Substitutions in an antibody Fv designed against a Neobacillus protein

The target is a carboxymuconolactone decarboxylase family protein from Neobacillus, possibly a single domain of it.

Target sequence: MQQKTTKDWRDTIKEYDPEMDEKLFNYIGHILARESEIPRKYKELLLVATSSAMRNLSSLESHAQGALNHGATKKEIYEAISLASLSAGVPAFIEGLKVLEQLK

Starting Fv, with heavy (H:) and light (L:) chains each numbered sequentially: VH: QVQLVQSGAEVKKPGSSVKVSCRASGGTFNFAGFSWVRQAPGQGLEWMGGIFPFKNTVHYAQKFQGRVTITADASTSTAYMELSSLRSEDTAVYYCARGQDDPYPEYGFYDRNLHYWGQGTLVTVSS VL: AIRMTQSPSSVSASVGDRVTITCRASQSLRKELAWYQQKPGKAPKLLIYSASTLQSGVPSRFSGSGSGTDFTLTISSLQPEDFATYYCQQTYKSVYTFGPGTKVDIK

Predicted complex (target, then binder):
Amino acid sequence: MQQKTTKDWRDTIKEYDPEMDEKLFNYIGHILARESEIPRKYKELLLVATSSAMRNLSSLESHAQGALNHGATKKEIYEAISLASLSAGVPAFIEGLKVLEQLK
Amino acid sequence: QVQLVQSGAEVKKPGSSVKVSCRASGGTFNFAGFSWVRQAPGQGLEWMGGIFPFKNTVHYAQKFQGRVTITADASTSTAYMELSSLRSEDTAVYYCARGQDDPYPEYGFYDRNLHYWGQGTLVTVSS
Amino acid sequence: AIRMTQSPSSVSASVGDRVTITCRASQSLRKELAWYQQKPGKAPKLLIYSASTLQSGVPSRFSGSGSGTDFTLTISSLQPEDFATYYCQQTYKSVYTFGPGTKVDIK
């Protein structure tokens, strides 16, 4: 497990443009946390699928965990990962399955 | 109601290590940042480091880097701080403290304010 | 790391007095500054966060102000239970820093 401290990405933003840190917080909350037509569970599953397609495994893990916390099942997460194969091919799907196996 | 309960007082010899636990109840354990803060007798508060369990990100004050390890176990809702190579100057009360739950922890925006505090753990280092 | 100072280091005051405590940072925190109260033998208690937002349950005689590098905690009319040590803390960077504390004593 990682024991090295790395510079927090918000520290870097605050060094160059502290107003951007505040705007990002509000922007993310506006899209993800607000009441909307797509319930939070499904927003998280959509982000699982897009993160898998982008091969961003860190984001995939975060949104898979977010999906679980909002009532998704591991089977629903599997299906979201599998959808990435239709846009990004089987390798994206296979890499996404590694994250699913380590959840929880 | 968020509550933090710490392990009991310890007496240690120089050169040894101590591991203090902080069991959290209330709120969602993974959605909050946890900090460890110590206070030597008659001295001020000294932030040692913290962890955000959702992302498993840790940060340490430079003074303690290399000697402190902070971990979290979501299955038991417990945060840990281990301080190694103990010296008499490490005699202090060690507090755990916690922020409020973050509404979208997926991006690492967690509450950095210390809303909830444990009762403190006295660690005495003497020969 | 961001360095924090507080002034005064101690103050003697009477019940009913207005007490003002100053906190200064080595760089701008914008508004990411918190104030804590600590009584002997007890864990610290959060009073104010985001420079001026009063924590739930904290009496309205406590107020905070400032932004950037200079911040102030004010107790408008000191009460017997307010004799304590007060700490500021920056949360602007991921490595937090406490100020050295200000002790508010009787008389």

All structures and binding outcomes described here are computed predictions, and none comes from an experiment.

The first mutant, H:F54K/H:F109I, ranks about level with the starting design. In CDR-H2, H:Phe54 rests against Ser62 and Gln65 of the target (target residues carry no prefix). Lysine instead forms a salt bridge with Glu61 and hydrogen bonds to Ser62 and the Ser58 backbone, while H:Lys55 loses its own bond to Ser62. In CDR-H3, H:Phe109 lies against Trp9, Arg10, Leu24, Phe25 and Ile28, and the smaller isoleucine no longer reaches Leu24 or Ile28. The polar gains may offset the lost packing. The starting sequence remains the working design.

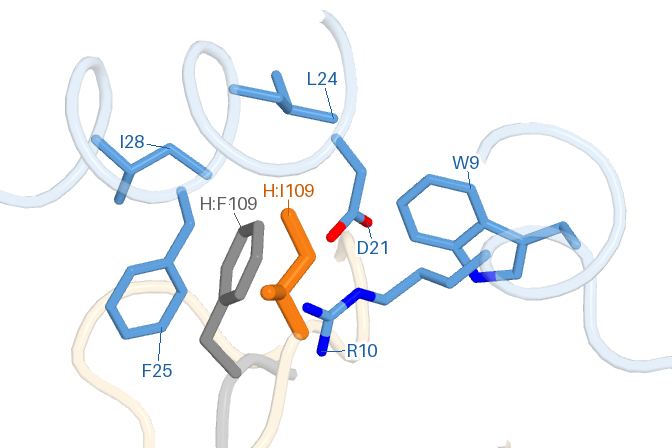
H:F109I near Trp9, Arg10, Leu24, Phe25 and Ile28, with the old side chain in gray, the new one in orange and target residues in blue. Throughout, dashed lines are the polar contacts of just the one model drawn; the text counts only contacts that most of the models share.

H:Y107N/H:Y110E/H:R112L, all in CDR-H3, comes out far behind in the prediction. In the working design, H:Tyr107 packs against Ile28, Leu32 and His63 and hydrogen-bonds to the histidine, H:Tyr110 grazes Arg10, and H:Arg112 pairs with Asp8. The mutant cannot be placed reliably on the target, so its contacts are unknown. Losing an aromatic ring from a hydrophobic patch and a charge from a salt bridge could each be costly.

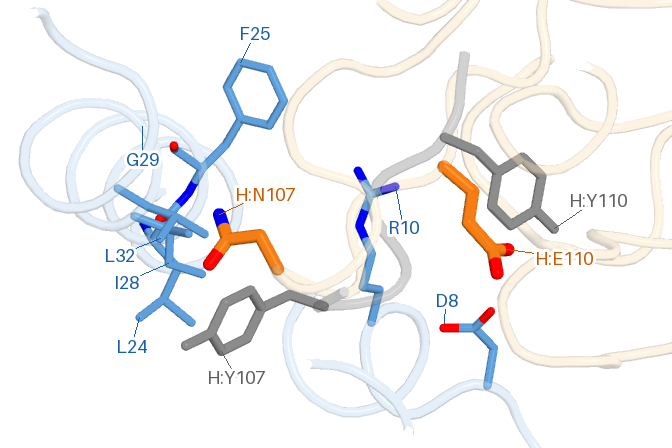
H:Y107N/H:Y110E laid onto the working design's pose, near Arg10, Ile28 and Leu32.

The mutant H:F109I/H:R112H/L:Y92R also ranks far worse and has no trustworthy pose. Histidine is shorter than arginine and mostly neutral, making it a poor substitute opposite Asp8. In CDR-L3, L:Tyr92 packs on Lys14 and hydrogen-bonds with it, and arginine would bring a like charge to that lysine. Because H:F109I was tolerated alongside H:F54K, suspicion falls mainly on the other two substitutions.

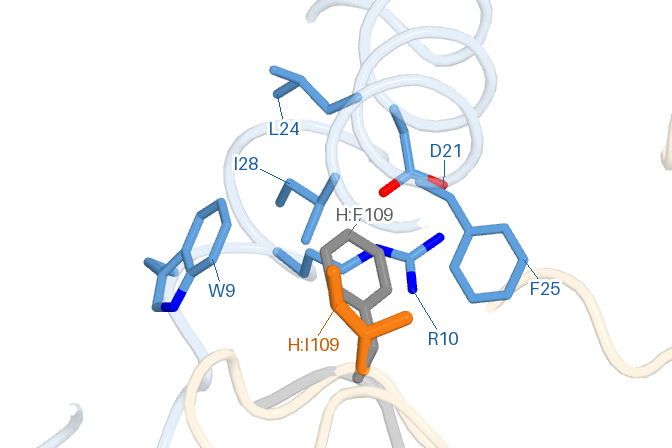
H:F109I with Trp9, Arg10, Leu24, Phe25 and Ile28.

H:R112I/L:Y92R/L:S94T is expected to hurt badly, and again the placement is too uncertain to show contacts. Isoleucine cannot form the salt bridge with Asp8, and arginine once more replaces the ring beside Lys14. Threonine keeps the hydroxyl of L:Ser94, which touches Asp8 and hydrogen-bonds to Asp11, so it seems the mildest change. Every mutant so far without a reliable pose lacks H:Arg112, although none tests that loss alone.

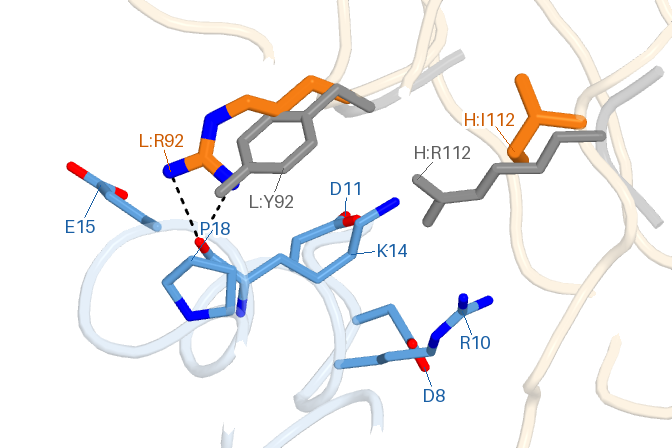
L:Y92R/H:R112I near Asp8, Arg10, Asp11 and Lys14.

With H:D102P/H:Y104F in CDR-H3, the Fv ranks better. H:Tyr104 hydrogen-bonds to the Phe25 backbone and lies across Phe25, Ile28, Gly29 and Ala33. Phenylalanine gives up that bond and exchanges Ala33 for Leu32, which suggests that this nonpolar helical face does not need a hydroxyl. H:Asp102 only brushes Phe25, and proline makes no lasting contact, though it may stiffen the loop. H:Pro103 now reaches Phe25, while H:Tyr107 loses Leu32 and H:Phe109 loses Ile28. The two substitutions cannot be credited separately, and both enter the working design.

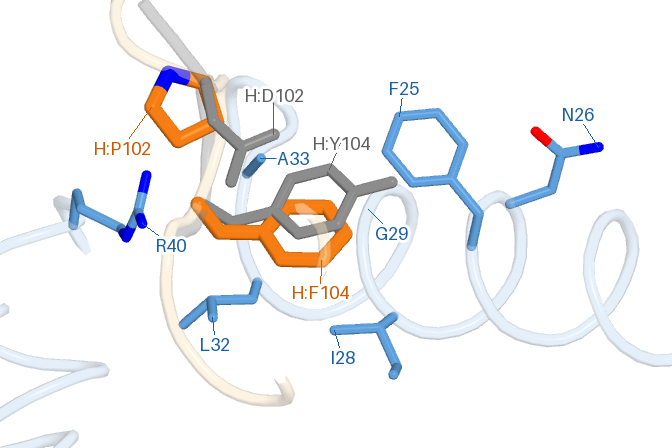
H:Y104F/H:D102P beside Phe25, Ile28, Gly29, Leu32 and Ala33.

H:F31M/H:F104L/H:Y107V comes out behind the new working design. In CDR-H1, methionine keeps the contact of H:Phe31 with Asn69 and adds Gln65, and leucine at H:104 touches the same residues as phenylalanine. The clearest loss is at H:107, where tyrosine packs on Ile28 and His63 and hydrogen-bonds to His63 and, through its backbone, to Trp9. Valine hardly reaches any of them, so its short side chain is the likeliest cause.

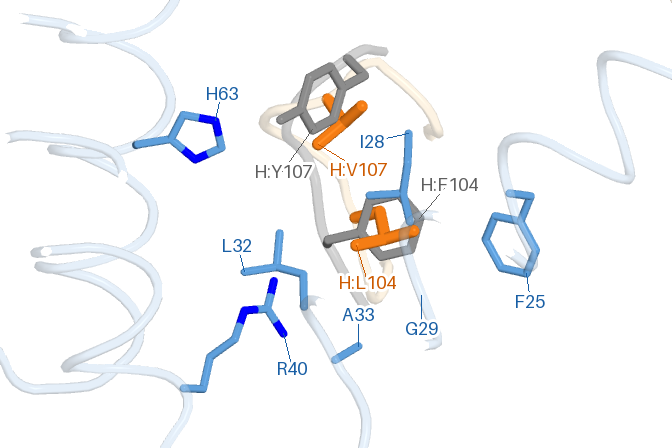
H:F104L/H:Y107V with Phe25, Ile28, Leu32 and His63.

For H:F104K/H:Y107T/L:Y92I, the ranking is far worse and no dependable pose emerges. Three aromatic rings go at once. Lysine would place a charge on the nonpolar surface of Phe25, Ile28 and Leu32, threonine is probably too short to span Ile28 and His63, and isoleucine offers Lys14 no flat face. Their separate costs are unknown.

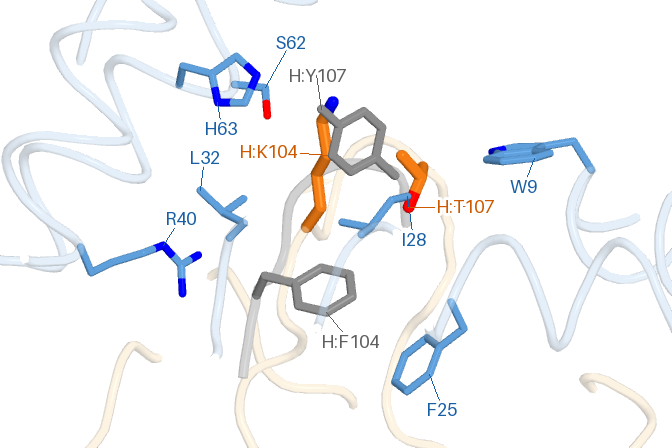
H:F104K/H:Y107T near Phe25, Ile28, Leu32 and His63.

The pair H:F109L/L:K93L is expected to hurt. Leucine at H:109 retains Trp9, Arg10 and Phe25 but loses Leu24, and H:Pro103 slips off Phe25. In CDR-L3, leucine still touches Asp11 but cannot replace the salt bridge between L:Lys93 and Glu15. Either the thinner packing or the missing charge could account for the decline.

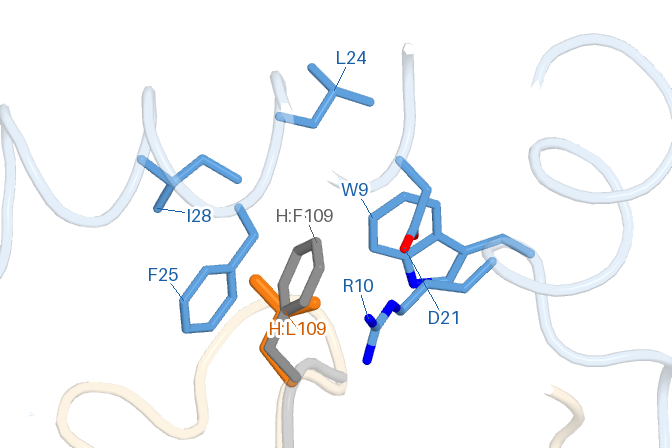
H:F109L beside Trp9, Arg10, Leu24 and Phe25.

H:E106I/H:F109L falls far behind in the prediction. H:Glu106, in CDR-H3, packs on Ser62 and His63 and forms a salt bridge with Arg40, despite lying near the like-charged Glu44. Isoleucine preserves the packing but not the bridge, and H:Tyr107 loses its hydrogen bond to His63. Leucine at H:109 again misses Leu24. Since the previous mutant shares H:F109L and suffers less, the larger drop points to the loss of the glutamate.

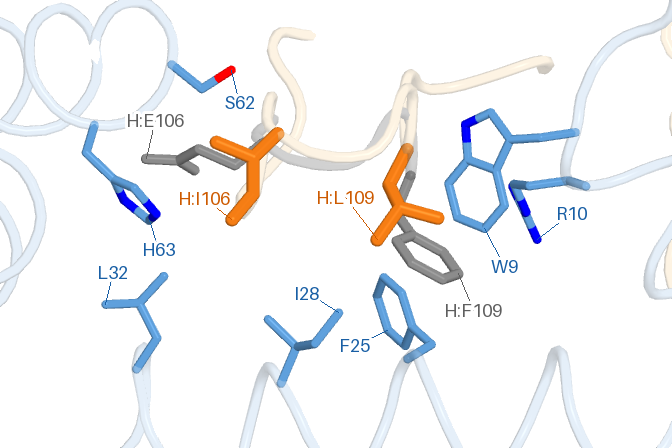
H:F109L/H:E106I with Trp9, Arg10, Phe25, Ser62 and His63.

H:I51L/L:E32Y leaves the ranking essentially unchanged and is not adopted. Either side chain at H:51, in CDR-H2, only skims Gln3. In CDR-L1, L:Glu32 forms a salt bridge with Lys14 but sits close to Asp21, whereas tyrosine makes only glancing contact with Asp21 and Glu22. Removing an attraction and a repulsion together may leave little net effect.

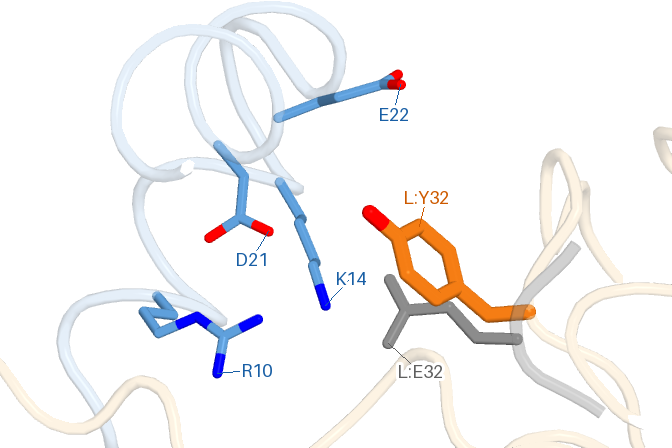
L:E32Y near Lys14, Asp21 and Glu22.

The CDR-L3 mutant L:Y92W/L:Y96L comes out ahead in the prediction. Tryptophan keeps the backbone hydrogen bond and the packing that L:Tyr92 has with Lys14, and its larger ring system extends to Pro18. Neither tyrosine nor leucine at L:96 touches the target consistently. The added contact with Pro18 is the visible explanation, although an indirect effect of L:96 on the loop is possible. Both substitutions are carried forward.

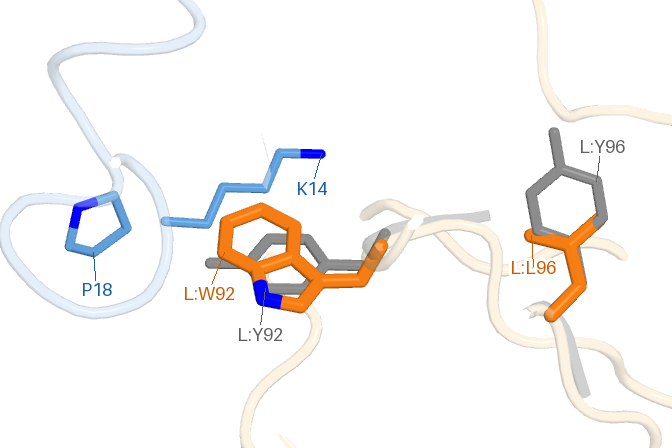
L:Y92W/L:Y96L with Lys14 and Pro18.

Applied to that design, H:F31A/H:P102D/H:F104V is expected to help. Alanine gives up the contact of H:Phe31 with Asn69, but the adjacent H:Asn30 now hydrogen-bonds to that residue and H:Phe54 gains Gly66. H:102 returns to its original aspartate, which just brushes Phe25. Valine at H:104 keeps Phe25 and Ile28 and trades Gly29 for Leu32, so an aromatic ring appears unnecessary there. Smaller side chains may let the loops settle more closely, but no one substitution can be singled out. This mutant becomes the working design.

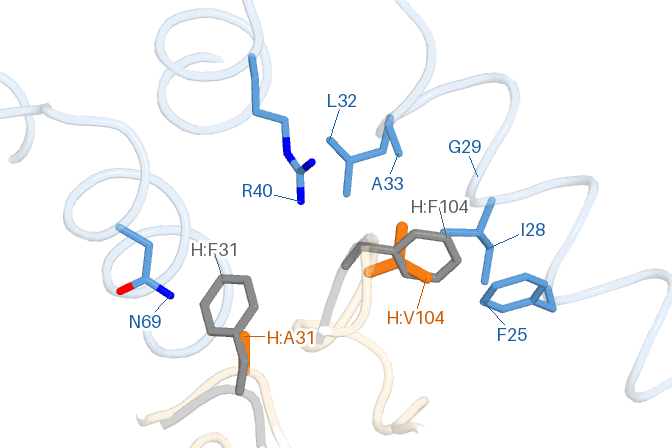
H:F104V/H:F31A near Phe25, Ile28, Leu32 and Asn69.

H:T28D/L:S94T ranks worse. In CDR-H1, aspartate at H:28 stays as marginal to Asn69 as threonine is. At L:94, threonine reproduces the packing of serine on Asp8 and its hydrogen bonds to Asp11. H:His59 does lose its contact with Asp8, perhaps because of the added methyl group, but the contacts otherwise do little to explain the result.

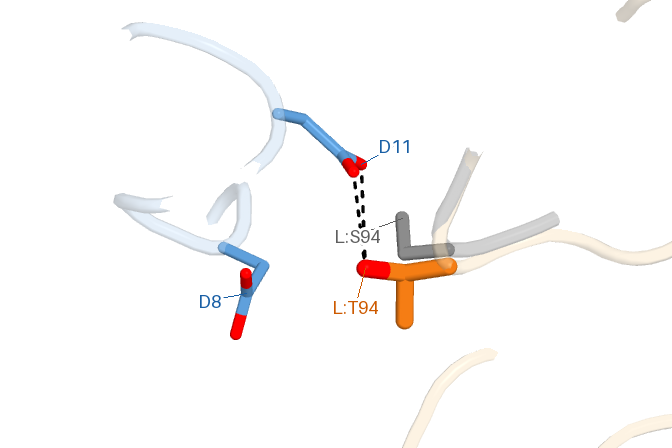
L:S94T beside Asp8 and Asp11.

H:V58W/L:K93I comes out neither ahead nor behind, and the working design stands. H:Val58, in CDR-H2, scarcely meets Thr5, while tryptophan packs on Gln2 and its backbone hydrogen-bonds to that of Thr6. Isoleucine at L:93, like leucine earlier, keeps Asp11 and loses the salt bridge to Glu15. The new contacts with the target's N-terminal segment may compensate, or the bridge may simply contribute little.

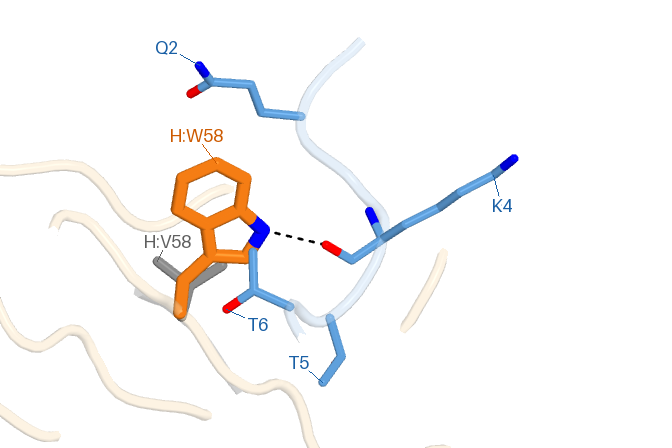
H:V58W near Gln2, Thr5 and Thr6.

The mutant H:Y107F/L:T91Q is expected to hurt. Phenylalanine retains the packing of H:Tyr107 on Ile28, Leu32 and His63 and gains a backbone hydrogen bond to Trp9, but it has no hydroxyl to offer His63. At L:91 in CDR-L3, both threonine and glutamine only graze Lys14. The lost bond to His63 is therefore the more plausible cause, suggesting that the hydroxyl matters here in a way it does not at H:104.

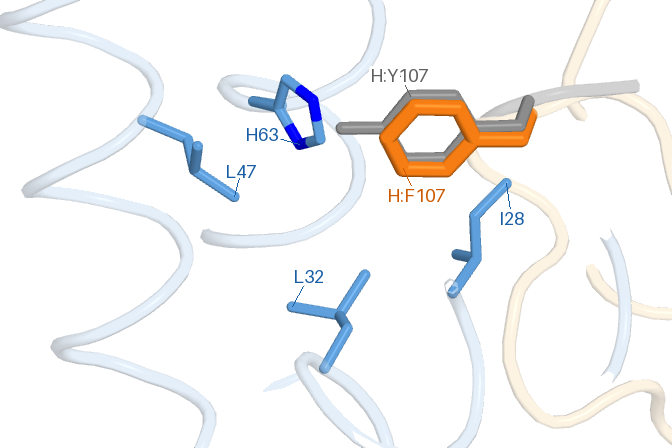
H:Y107F with Ile28, Leu32 and His63.

H:E106Y/H:Y107S ranks far worse than the working design. Tyrosine at H:106 hydrogen-bonds to Glu44 and reaches Leu32, but it forfeits the salt bridge with Arg40 and the contact with Gly66. Serine at H:107 touches only Ile28, leaving Leu32 and His63. In addition, H:Pro103 and H:Val104 both lose Phe25, and H:Arg112 loses a salt bridge with Asp11. Relieving the like-charge contact with Glu44 apparently cannot make up for these losses along CDR-H3.

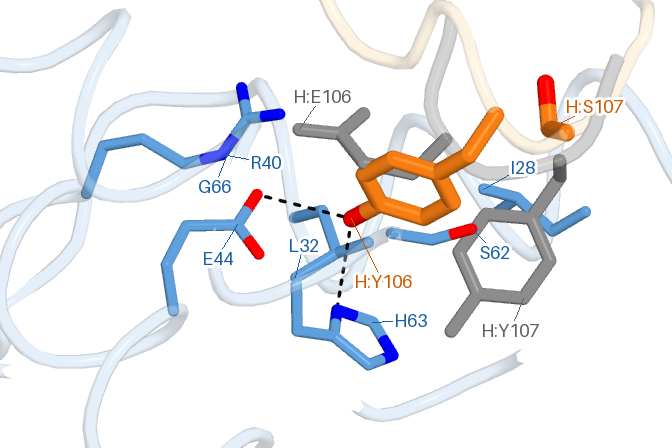
H:E106Y/H:Y107S among Ile28, Leu32, Arg40, Glu44 and His63.

The best design overall is the one produced by H:F31A/H:P102D/H:F104V. It differs from the start by H:F31A/H:Y104V/L:Y92W/L:Y96L, ranks far better, and has a confidently predicted interface.

Final sequence: VH: QVQLVQSGAEVKKPGSSVKVSCRASGGTFNAAGFSWVRQAPGQGLEWMGGIFPFKNTVHYAQKFQGRVTITADASTSTAYMELSSLRSEDTAVYYCARGQDDPVPEYGFYDRNLHYWGQGTLVTVSS VL: AIRMTQSPSSVSASVGDRVTITCRASQSLRKELAWYQQKPGKAPKLLIYSASTLQSGVPSRFSGSGSGTDFTLTISSLQPEDFATYYCQQTWKSVLTFGPGTKVDIK

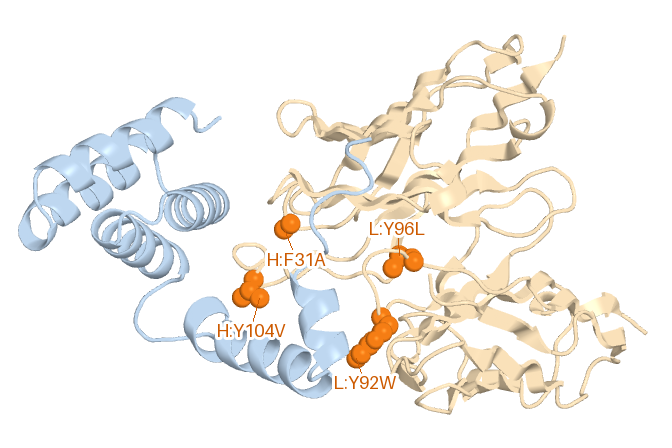
The final complex, with the target in pale blue, the Fv in pale orange and side chains that differ from the start as orange spheres.

The predictions favor a binder whose CDR-H3 covers the hydrophobic surface around Phe25, Ile28 and Leu32 and meets the neighboring charges. H:104 suits a nonpolar side chain, and valine is large enough. H:107 is best left as tyrosine, with a ring for Ile28 and Leu32 and a hydroxyl for His63. Glutamate at H:106 pairs with Arg40, arginine at H:112 pairs with Asp8 and Asp11, and phenylalanine at H:109 reaches Leu24, which leucine and isoleucine miss. On the light chain, the favored residues are a large aromatic at L:92, spanning Lys14 and Pro18, and serine at L:94, facing Asp11. The edges appear more forgiving, as H:31 can be small, and replacements at H:54, H:58 and L:32 occur in mutants with no net penalty.

The changes to avoid, judged from mutants that each carry several substitutions, are shortening H:107 or removing its hydroxyl, neutralizing H:106 or H:112, and placing a positive charge at H:104 or at L:92 beside Lys14.